# Substitutions in a nanobody against an Oleaceae lipid transfer protein family member

The target is an Oleaceae protein with a bifunctional inhibitor/plant lipid transfer protein/seed storage helical domain: MSQVFVGNPGEAIACNQVHSSLRPCLEYLHGKGGSPPAACCKCNGLNILSKMINQSKRQEKQTFCKCIKTAASRAKFKANKSGQLPGKCGVKIAVPISPTIDCRK

The starting binder is a nanobody (VHH): QVQLQESGGGLVQAGSSLRLACAATGSTSSILSMGWYRQAPGKQRGMVAIIISGRFTDYADSVKGRFTISRDNAKNTVYLQMNSLKPEDTATYYCHAREFPSDLLSPSDYEYWGQGTQVTVSS

Backbone model:
């Protein structure tokens, strides 16, 4: 059991958390509704994701960035919605939610 | 396929401490997140504390500095140490575990809930 919690690559953990946190936001990110639902912003949503990213080291931030970039591209987030999402949830996130971000920083 | 068993609840006076435990059994190899939620009468169930991959922890603002989540990997058990308890902490506390599928477009994560344990804090 400990190796499932410790031995997973950092990339797998980061992408799984990105997926879990953004899934409640998908309808909003696809253009439905004027505001993100509460689950999107809190309780395993963007609040948790932003804290993990903001507290992570540079290399881990780059891993989160790649996961977010892939998710935004594959799920075809609306650019205006993904850009507005952190502000609508009242969080600041060190990595933009965008399919076109440069993750080398 | 995963079963969660809570223990450690009870009736205590304000200012006291309690330690909750949640033991996970069954097919536990893919559990990446465990945590505690609570529900008081007339309120929605809300997150209290989570631990992800045994490293990242987060807490509801109302319990920060008073509650600590921890995990014993050898026993597949997550603990919630609750100090300086207040009457507003009175609730049914539920253990929660989540398996994280890797695909954002999957319709759901697999989640598991315990049956709940009552914590009552009297003044």
């Amino acid at each position: 059991m400990s190796q499932v919690f410790v031995g997973n690559p950092g990339e797998a953990i980061a992408c799984n958390q990105v997926h879990s946190s953004l899934r409640p936001c998908l309808e909003y990110l696809h253009g439905k509704g004027g505001s993100p639902p509460a689950a999107c912003c809190k309780c395993n949503g963007l609040n948790i994701l932003s804290k993990m990213i903001n507290q992570s080291k540079r290399q881990e931030k780059q891993t989160f960035c790649k996961c977010i970039k892939t998710a935004a591209s594959r799920a075809k987030f609306k650019a205006n919605k993904s850009g507005q999402l952190p502000g609508k949830c009242g969080v600041k996130i060190a990595v933009p939610i965008s399919p076109t971000i440069d993750c080398r920083k | 396929q995963v079963q969660l068993q809570e223990s450690g609840g009870g009736l205590v006076q304000a200012g006291s401490s309690l330690r909750l435990a949640c033991a996970a059994t069954g097919s536990t190899s893919s559990i990446l997140s465990m945590g505690w939620y609570r529900q008081a009468p007339g309120k929605q169930r809300g997150m209290v504390a989570i631990i992800i991959s045994g490293r990242f922890t987060d807490y509801a603002d109302s319990v920060k500095g008073r509650f600590t989540i921890s995990r014993d990997n050898a026993k597949n058990t997550v603990y919630l140490q609750m100090n300086s308890l207040k009457p507003e902490d009175t609730a049914t506390y539920y253990c929660h575990a989540r398996e994280f599928p890797s695909d954002l477009l999957s319709p759901s994560d697999y989640e598991y809930w315990g049956q709940g344990t009552q914590v009552t804090v009297s003044s």

The site is mostly helical. CDR3 of the binder lies along target N16, H19, S20 and R23 and reaches target L22, L26, A71 and A75. CDR2 meets target I13, I48, K51 and M52, while CDR1 touches target N16. Numbering is sequential along each chain and follows no antibody scheme.

All structures and binding effects described here come from computer prediction rather than laboratory measurement. Each variant is built on and compared with the baseline, the best design up to that point.

## 1. P101G

Binder P101, in CDR3, only grazes target N16, H19 and R23. The P101G variant shows reduced predicted binding and is set aside. No reliable bound arrangement emerges. Proline restricts the backbone whereas glycine frees it, so in this sequence the exchange may leave the loop too loose.

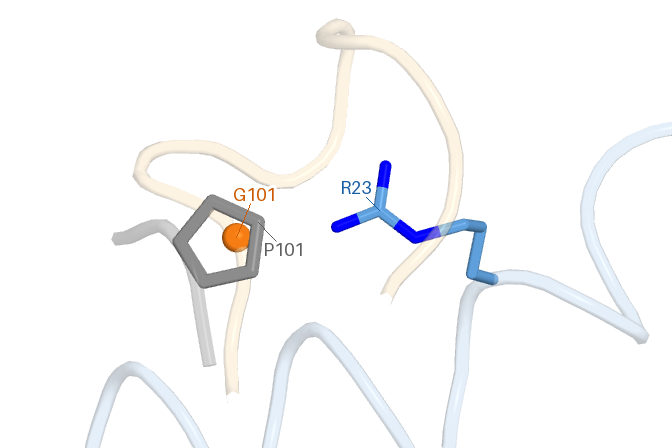
P101G near target R23, with the old side chain in gray, the new one in orange and the target in blue. The close-ups each come from a single predicted structure, whose polar contacts are dashed; a bond that most other predictions lack is treated as absent in the text.

## 2. S102G

Binder S102, in CDR3, makes a backbone hydrogen bond to target H19. The S102G variant seems, by prediction, to bind about as strongly as the baseline, which is retained. G102 has no persistent partner. Binder R98 also loses its hydrogen bond to target N44, and binder F56 and L104 lose contact with target K51 and L22, respectively. These losses do not explain the even result.

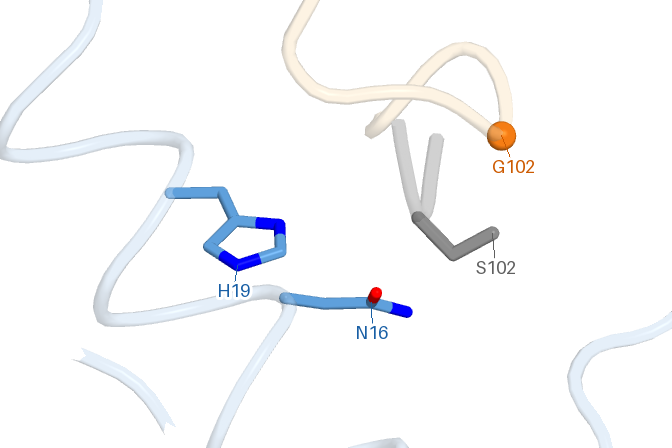
S102G with target N16 and H19.

## 3. L32V+G54W+R55M

In CDR1, binder L32 rests against target N16. In CDR2, G54 brushes target F5 and R55 has no consistent contact. Next to the baseline, the L32V+G54W+R55M variant is predicted to bind worse, and it is dropped. Its placement on the target is uncertain. Tryptophan may be too bulky for a glycine position, but the three effects cannot be separated.

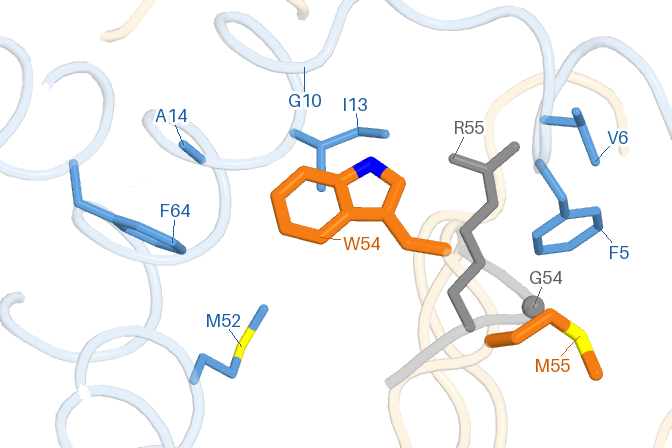
G54W and R55M, overlaid on the earlier design's pose, with target residues including F5, I13 and M52.

## 4. I31L+D58K+S102G

Binder I31, in CDR1, has no regular partner. D58, in CDR2, contacts target I48 and K51 and forms a salt bridge with the latter, while S102 hydrogen-bonds to target H19. For I31L+D58K+S102G, the computed binding verdict is unfavorable, so the baseline stands. The model finds no dependable pose. Placing a lysine opposite target K51 would turn attraction into repulsion, a plausible cause, although D58K is not tested alone.

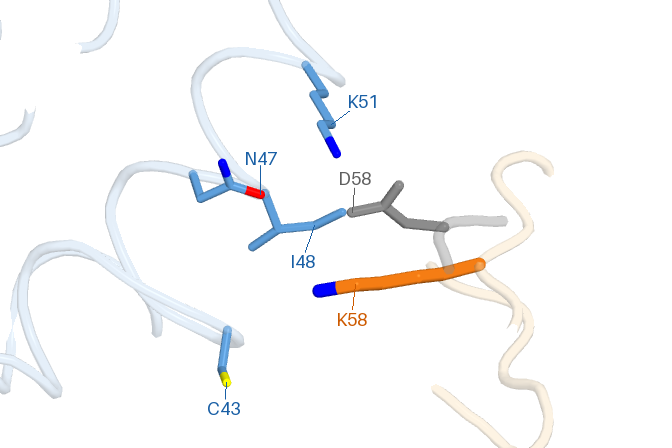
D58K with target C43, N47, I48 and K51.

## 5. T28V+L104Y+S106W

Binder T28, in CDR1, makes no lasting contact. In CDR3, L104 nestles among target H19, L22, R23, L26, A71 and F77, and both L104 and S106 make backbone hydrogen bonds to target R23. With T28V+L104Y+S106W, the binder underperforms the baseline in the prediction and is discarded. The complex cannot be modelled with confidence. Two large aromatic side chains may crowd this closely fitted region, though no single substitution can be blamed.

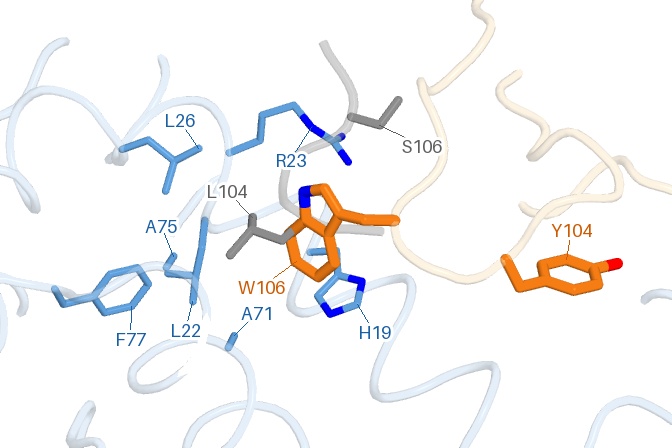
L104Y and S106W, overlaid on the earlier design's pose, with target residues including L22, R23, L26 and F77.

## 6. F100P+P101G+L104I

In CDR3, binder F100 lies against target N16 and S20, P101 skims the surface, and L104 occupies the largely nonpolar patch around target L22 and L26. The F100P+P101G+L104I variant shows greatly improved predicted binding and becomes the baseline.

P100 keeps the contact with target N16, and G101 lightly touches target N16 and R23. I104 holds most of leucine's contacts, trading target F77 for R74 and A75. Binder D103 and D109 gain contacts with target R74 and S20, respectively, while binder R98 loses its hydrogen bond to target N44. Since P101G alone is unfavorable, context matters. Moving the proline one place earlier may reshape the loop, or isoleucine may suit the patch better, but the credit belongs to the combination.

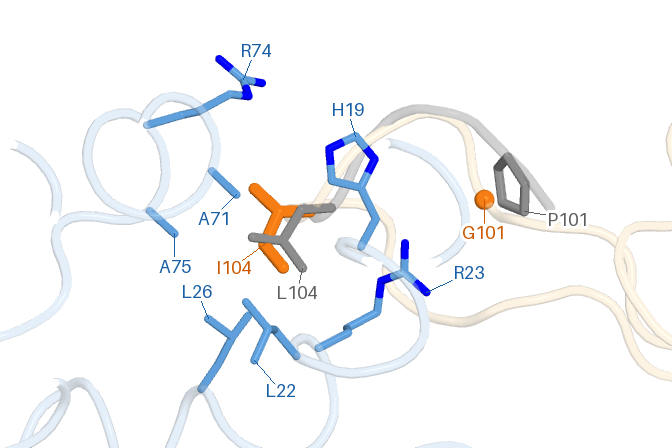
L104I and P101G with target residues including L22, R23, L26 and R74.

## 7. F56M

Binder F56, in CDR2, now leans on target M52. The prediction suggests that the F56M variant binds far less strongly than the baseline, and phenylalanine stays. M56 reaches target I48 and K51 as well as M52, so a broader set of contacts is no guarantee of a better design. A rigid, flat ring probably suits this surface better than a flexible chain.

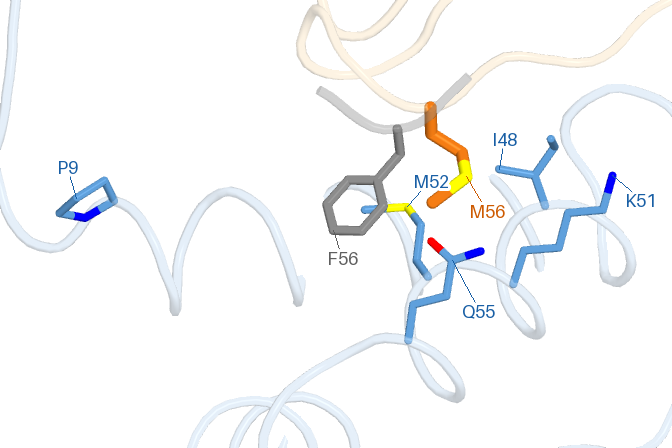
F56M with target residues including I48, K51 and M52.

## 8. S102G

In the current CDR3, binder S102 makes only glancing contact with target H19. Next to the baseline, the S102G variant is predicted to bind better, and it is carried forward. G102 makes a backbone hydrogen bond to target R23, while binder I104 loses its own, and binder F56 gains contact with target Q55. The same substitution is neutral in variant 2. Here serine has no hydrogen bond to give up, and glycine may let the altered loop turn toward target R23.

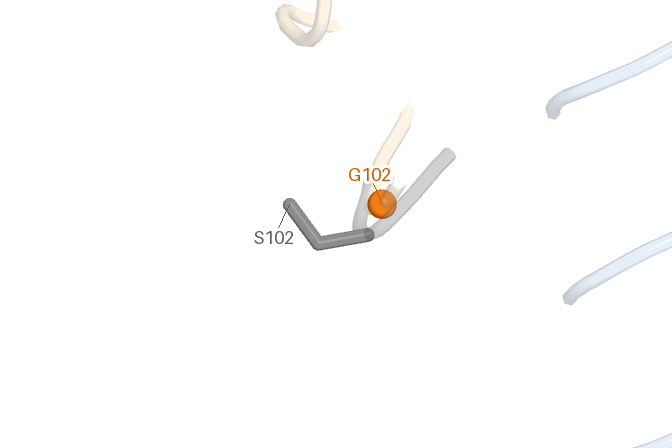
S102G, with no target residue near enough to be drawn.

## 9. R98K

Binder R98, near the base of CDR3, sits against target N44. For R98K, the modelled binding verdict is unfavorable, and arginine is kept. K98 only brushes target S20 and N44. The charge is conserved, so the likely loss is the reach and broad, flat end of arginine.

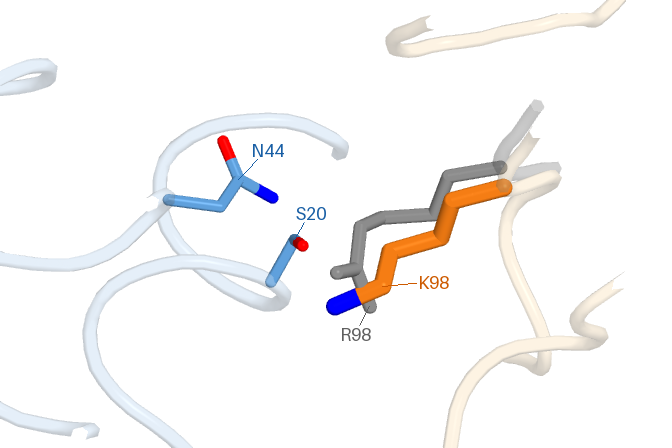
R98K with target S20 and N44.

## 10. S53G

Binder S53, in CDR2, is in marginal contact with target I13. With S53G, the binder is predicted to outperform the baseline and replaces it.

G53 is just as lightly engaged, and the changes appear elsewhere. Binder L32 gains target I13, binder F56 gains target K51, and binder R55 forms a salt bridge with target E60. Binder M47, I52 and F56 give up contacts with target C43, I48 and Q55, respectively. Removing the side chain may allow CDR2 and its neighbors to settle more comfortably against the helices.

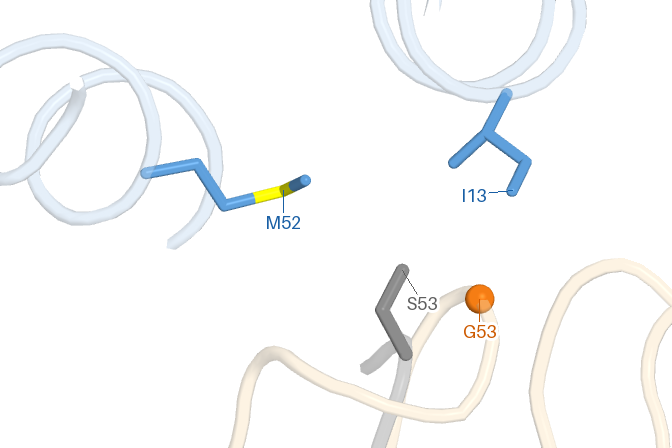
S53G with target I13 and M52.

## 11. S33N

Binder S33, in CDR1, has no stable contact with the target. The S33N variant shows reduced computed binding and is not adopted. N33 grazes target Q17 and N44, while binder L32 loses its contact with target Q17. The larger side chain may disturb its neighbor without making a useful interaction of its own.

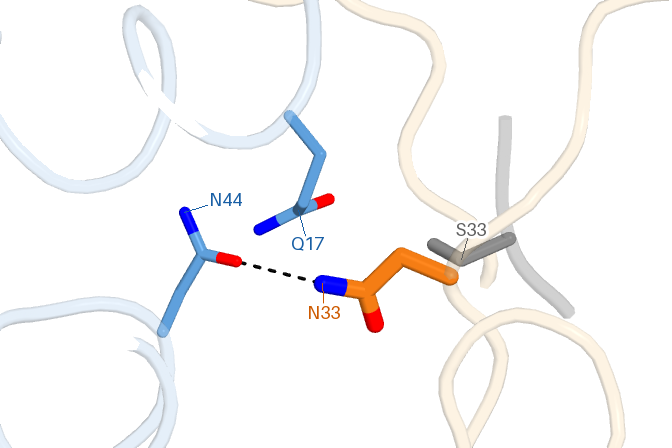
S33N with target Q17 and N44.

## 12. S30G

Binder S30, also in CDR1, has no regular target partner. In the model, the S30G variant appears to bind far less strongly than the baseline, so serine remains. G30 is equally unengaged, and the contacts offer no explanation. One possibility is that serine helps maintain the shape of CDR1.

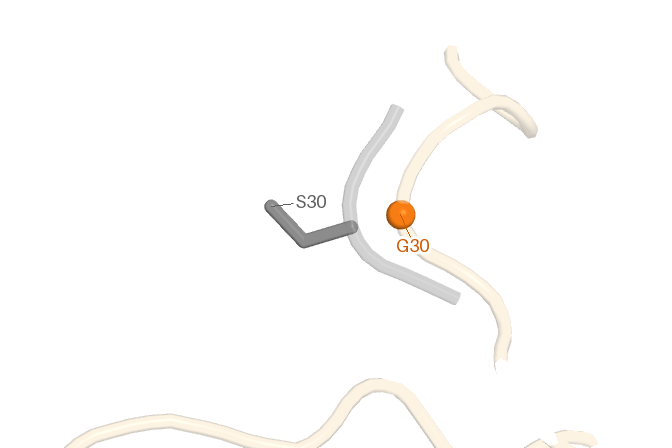
S30G, with no target residue within drawing range.

## 13. I52L

Binder I52, in CDR2, fits against target Q17 and M52. Next to the baseline, the I52L variant is expected to bind worse and is set aside. L52 keeps both partners and adds target I48, so lost contact is not the cause. Isoleucine branches closer to the backbone, which may better support the local structure.

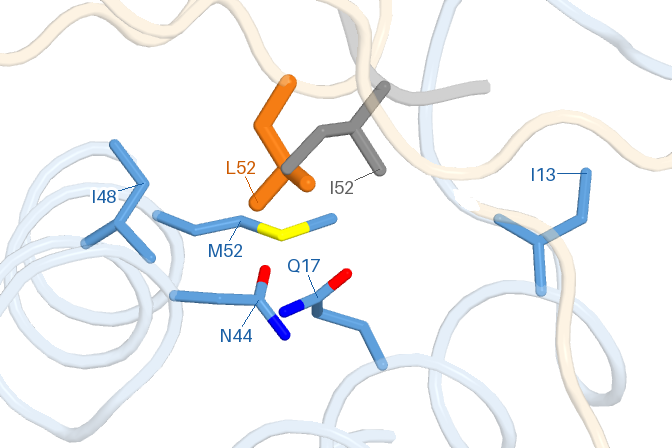
I52L with target residues including Q17, I48 and M52.

## 14. L32G

Binder L32, in CDR1, now spans target I13, N16 and Q17. For L32G, the predicted binding verdict is unfavorable, and leucine is retained.

G32 merely skims target V6 and Q17, and the binder shifts. Binder M47, I52 and F56 regain target C43, I48 and Q55, and binder K64 moves away from the like charge of target K51. However, binder I104 loses target R74, and binder S106 loses its hydrogen bond to target R23. Leucine's bulk probably helps position the whole binder, an idea compatible with the smaller valine in variant 3.

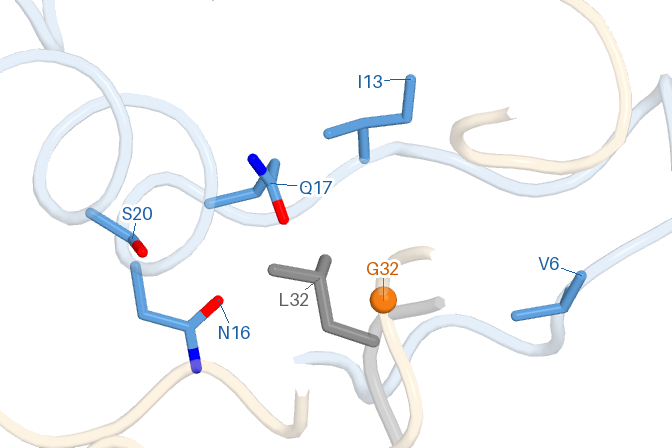
L32G with target residues including I13, N16 and Q17.

## 15. F56L

Binder F56 now covers target K51 and M52. With F56L, the binder underperforms the baseline in the prediction, and the substitution is dropped. L56 keeps target M52 but loses K51. Together with F56M, this suggests that hydrophobicity alone is insufficient and that the ring's size and shape matter.

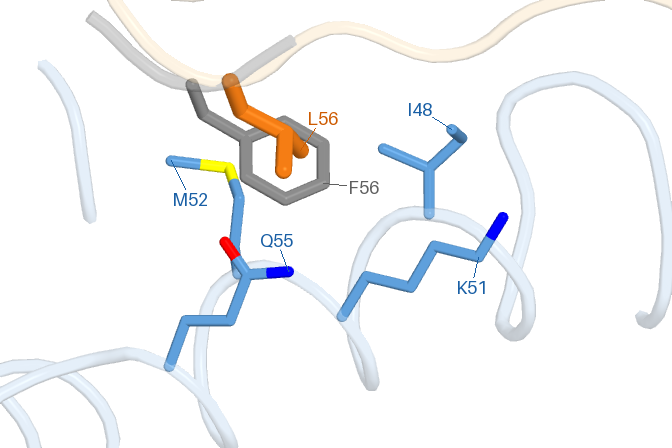
F56L with target I48, K51, M52 and Q55.

## 16. G53R

Binder G53 just reaches target I13. The G53R variant shows greatly reduced predicted binding and is discarded. R53 forms a salt bridge with target E60, binder I52 regains target I48, and binder D58 hydrogen-bonds to target N47. Yet binder L32 loses target I13 and Q17, and D58 loses its packing against target K51. Glycine ranks above both serine and arginine here, which suggests that room for close approach is worth more than a salt bridge from this position.

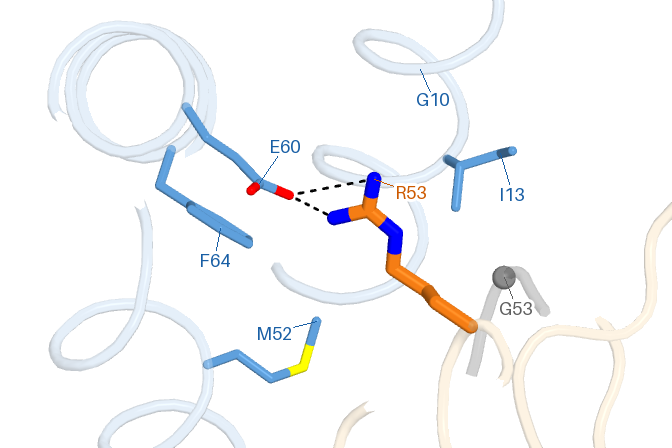
G53R with target residues including I13, M52 and E60.

## What the target asks of a binder

The best design is variant 10, which carries S53G+F100P+P101G+S102G+L104I and is predicted to bind far better than the starting nanobody, with a confidently modelled interface.

Its sequence is: QVQLQESGGGLVQAGSSLRLACAATGSTSSILSMGWYRQAPGKQRGMVAIIIGGRFTDYADSVKGRFTISRDNAKNTVYLQMNSLKPEDTATYYCHAREPGGDILSPSDYEYWGQGTQVTVSS

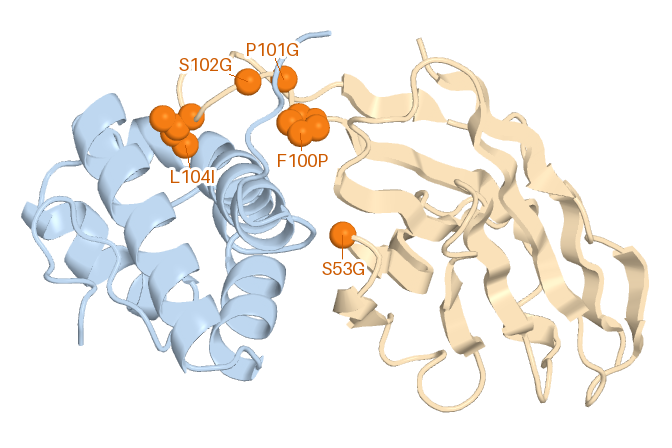
The final complex, with the target in pale blue, the binder in pale orange and side chains that differ from the start as orange spheres.

In CDR3, the predictions favor a branched aliphatic residue, I104, in the patch formed around target L22, L26, A71 and A75, preceded by proline and two glycines at binder positions 100 to 102. Target R23 is the polar hub, bonding to the backbone of binder G102, D103 and S106 and pairing with binder D109. Binder D103 also pairs with target R74, and arginine is preferred to lysine at binder position 98, against target N44.

In the other loops, the predictions favor binder L32 across target I13, N16 and Q17, binder I52 and an aromatic F56 against target M52, and glycine at binder position 53. Binder R55 and D58 complement the charges of target E60 and K51.

The predictions discourage bulk at binder position 53, asparagine at 33, glycine at 30 or 32, and the aliphatic replacements tried for the ring at 56. Lysine at 58 and large aromatics at 54, 104 or 106 are also suspect, although they appear only in combinations. Glycine in CDR3 is best judged together with the loop around it.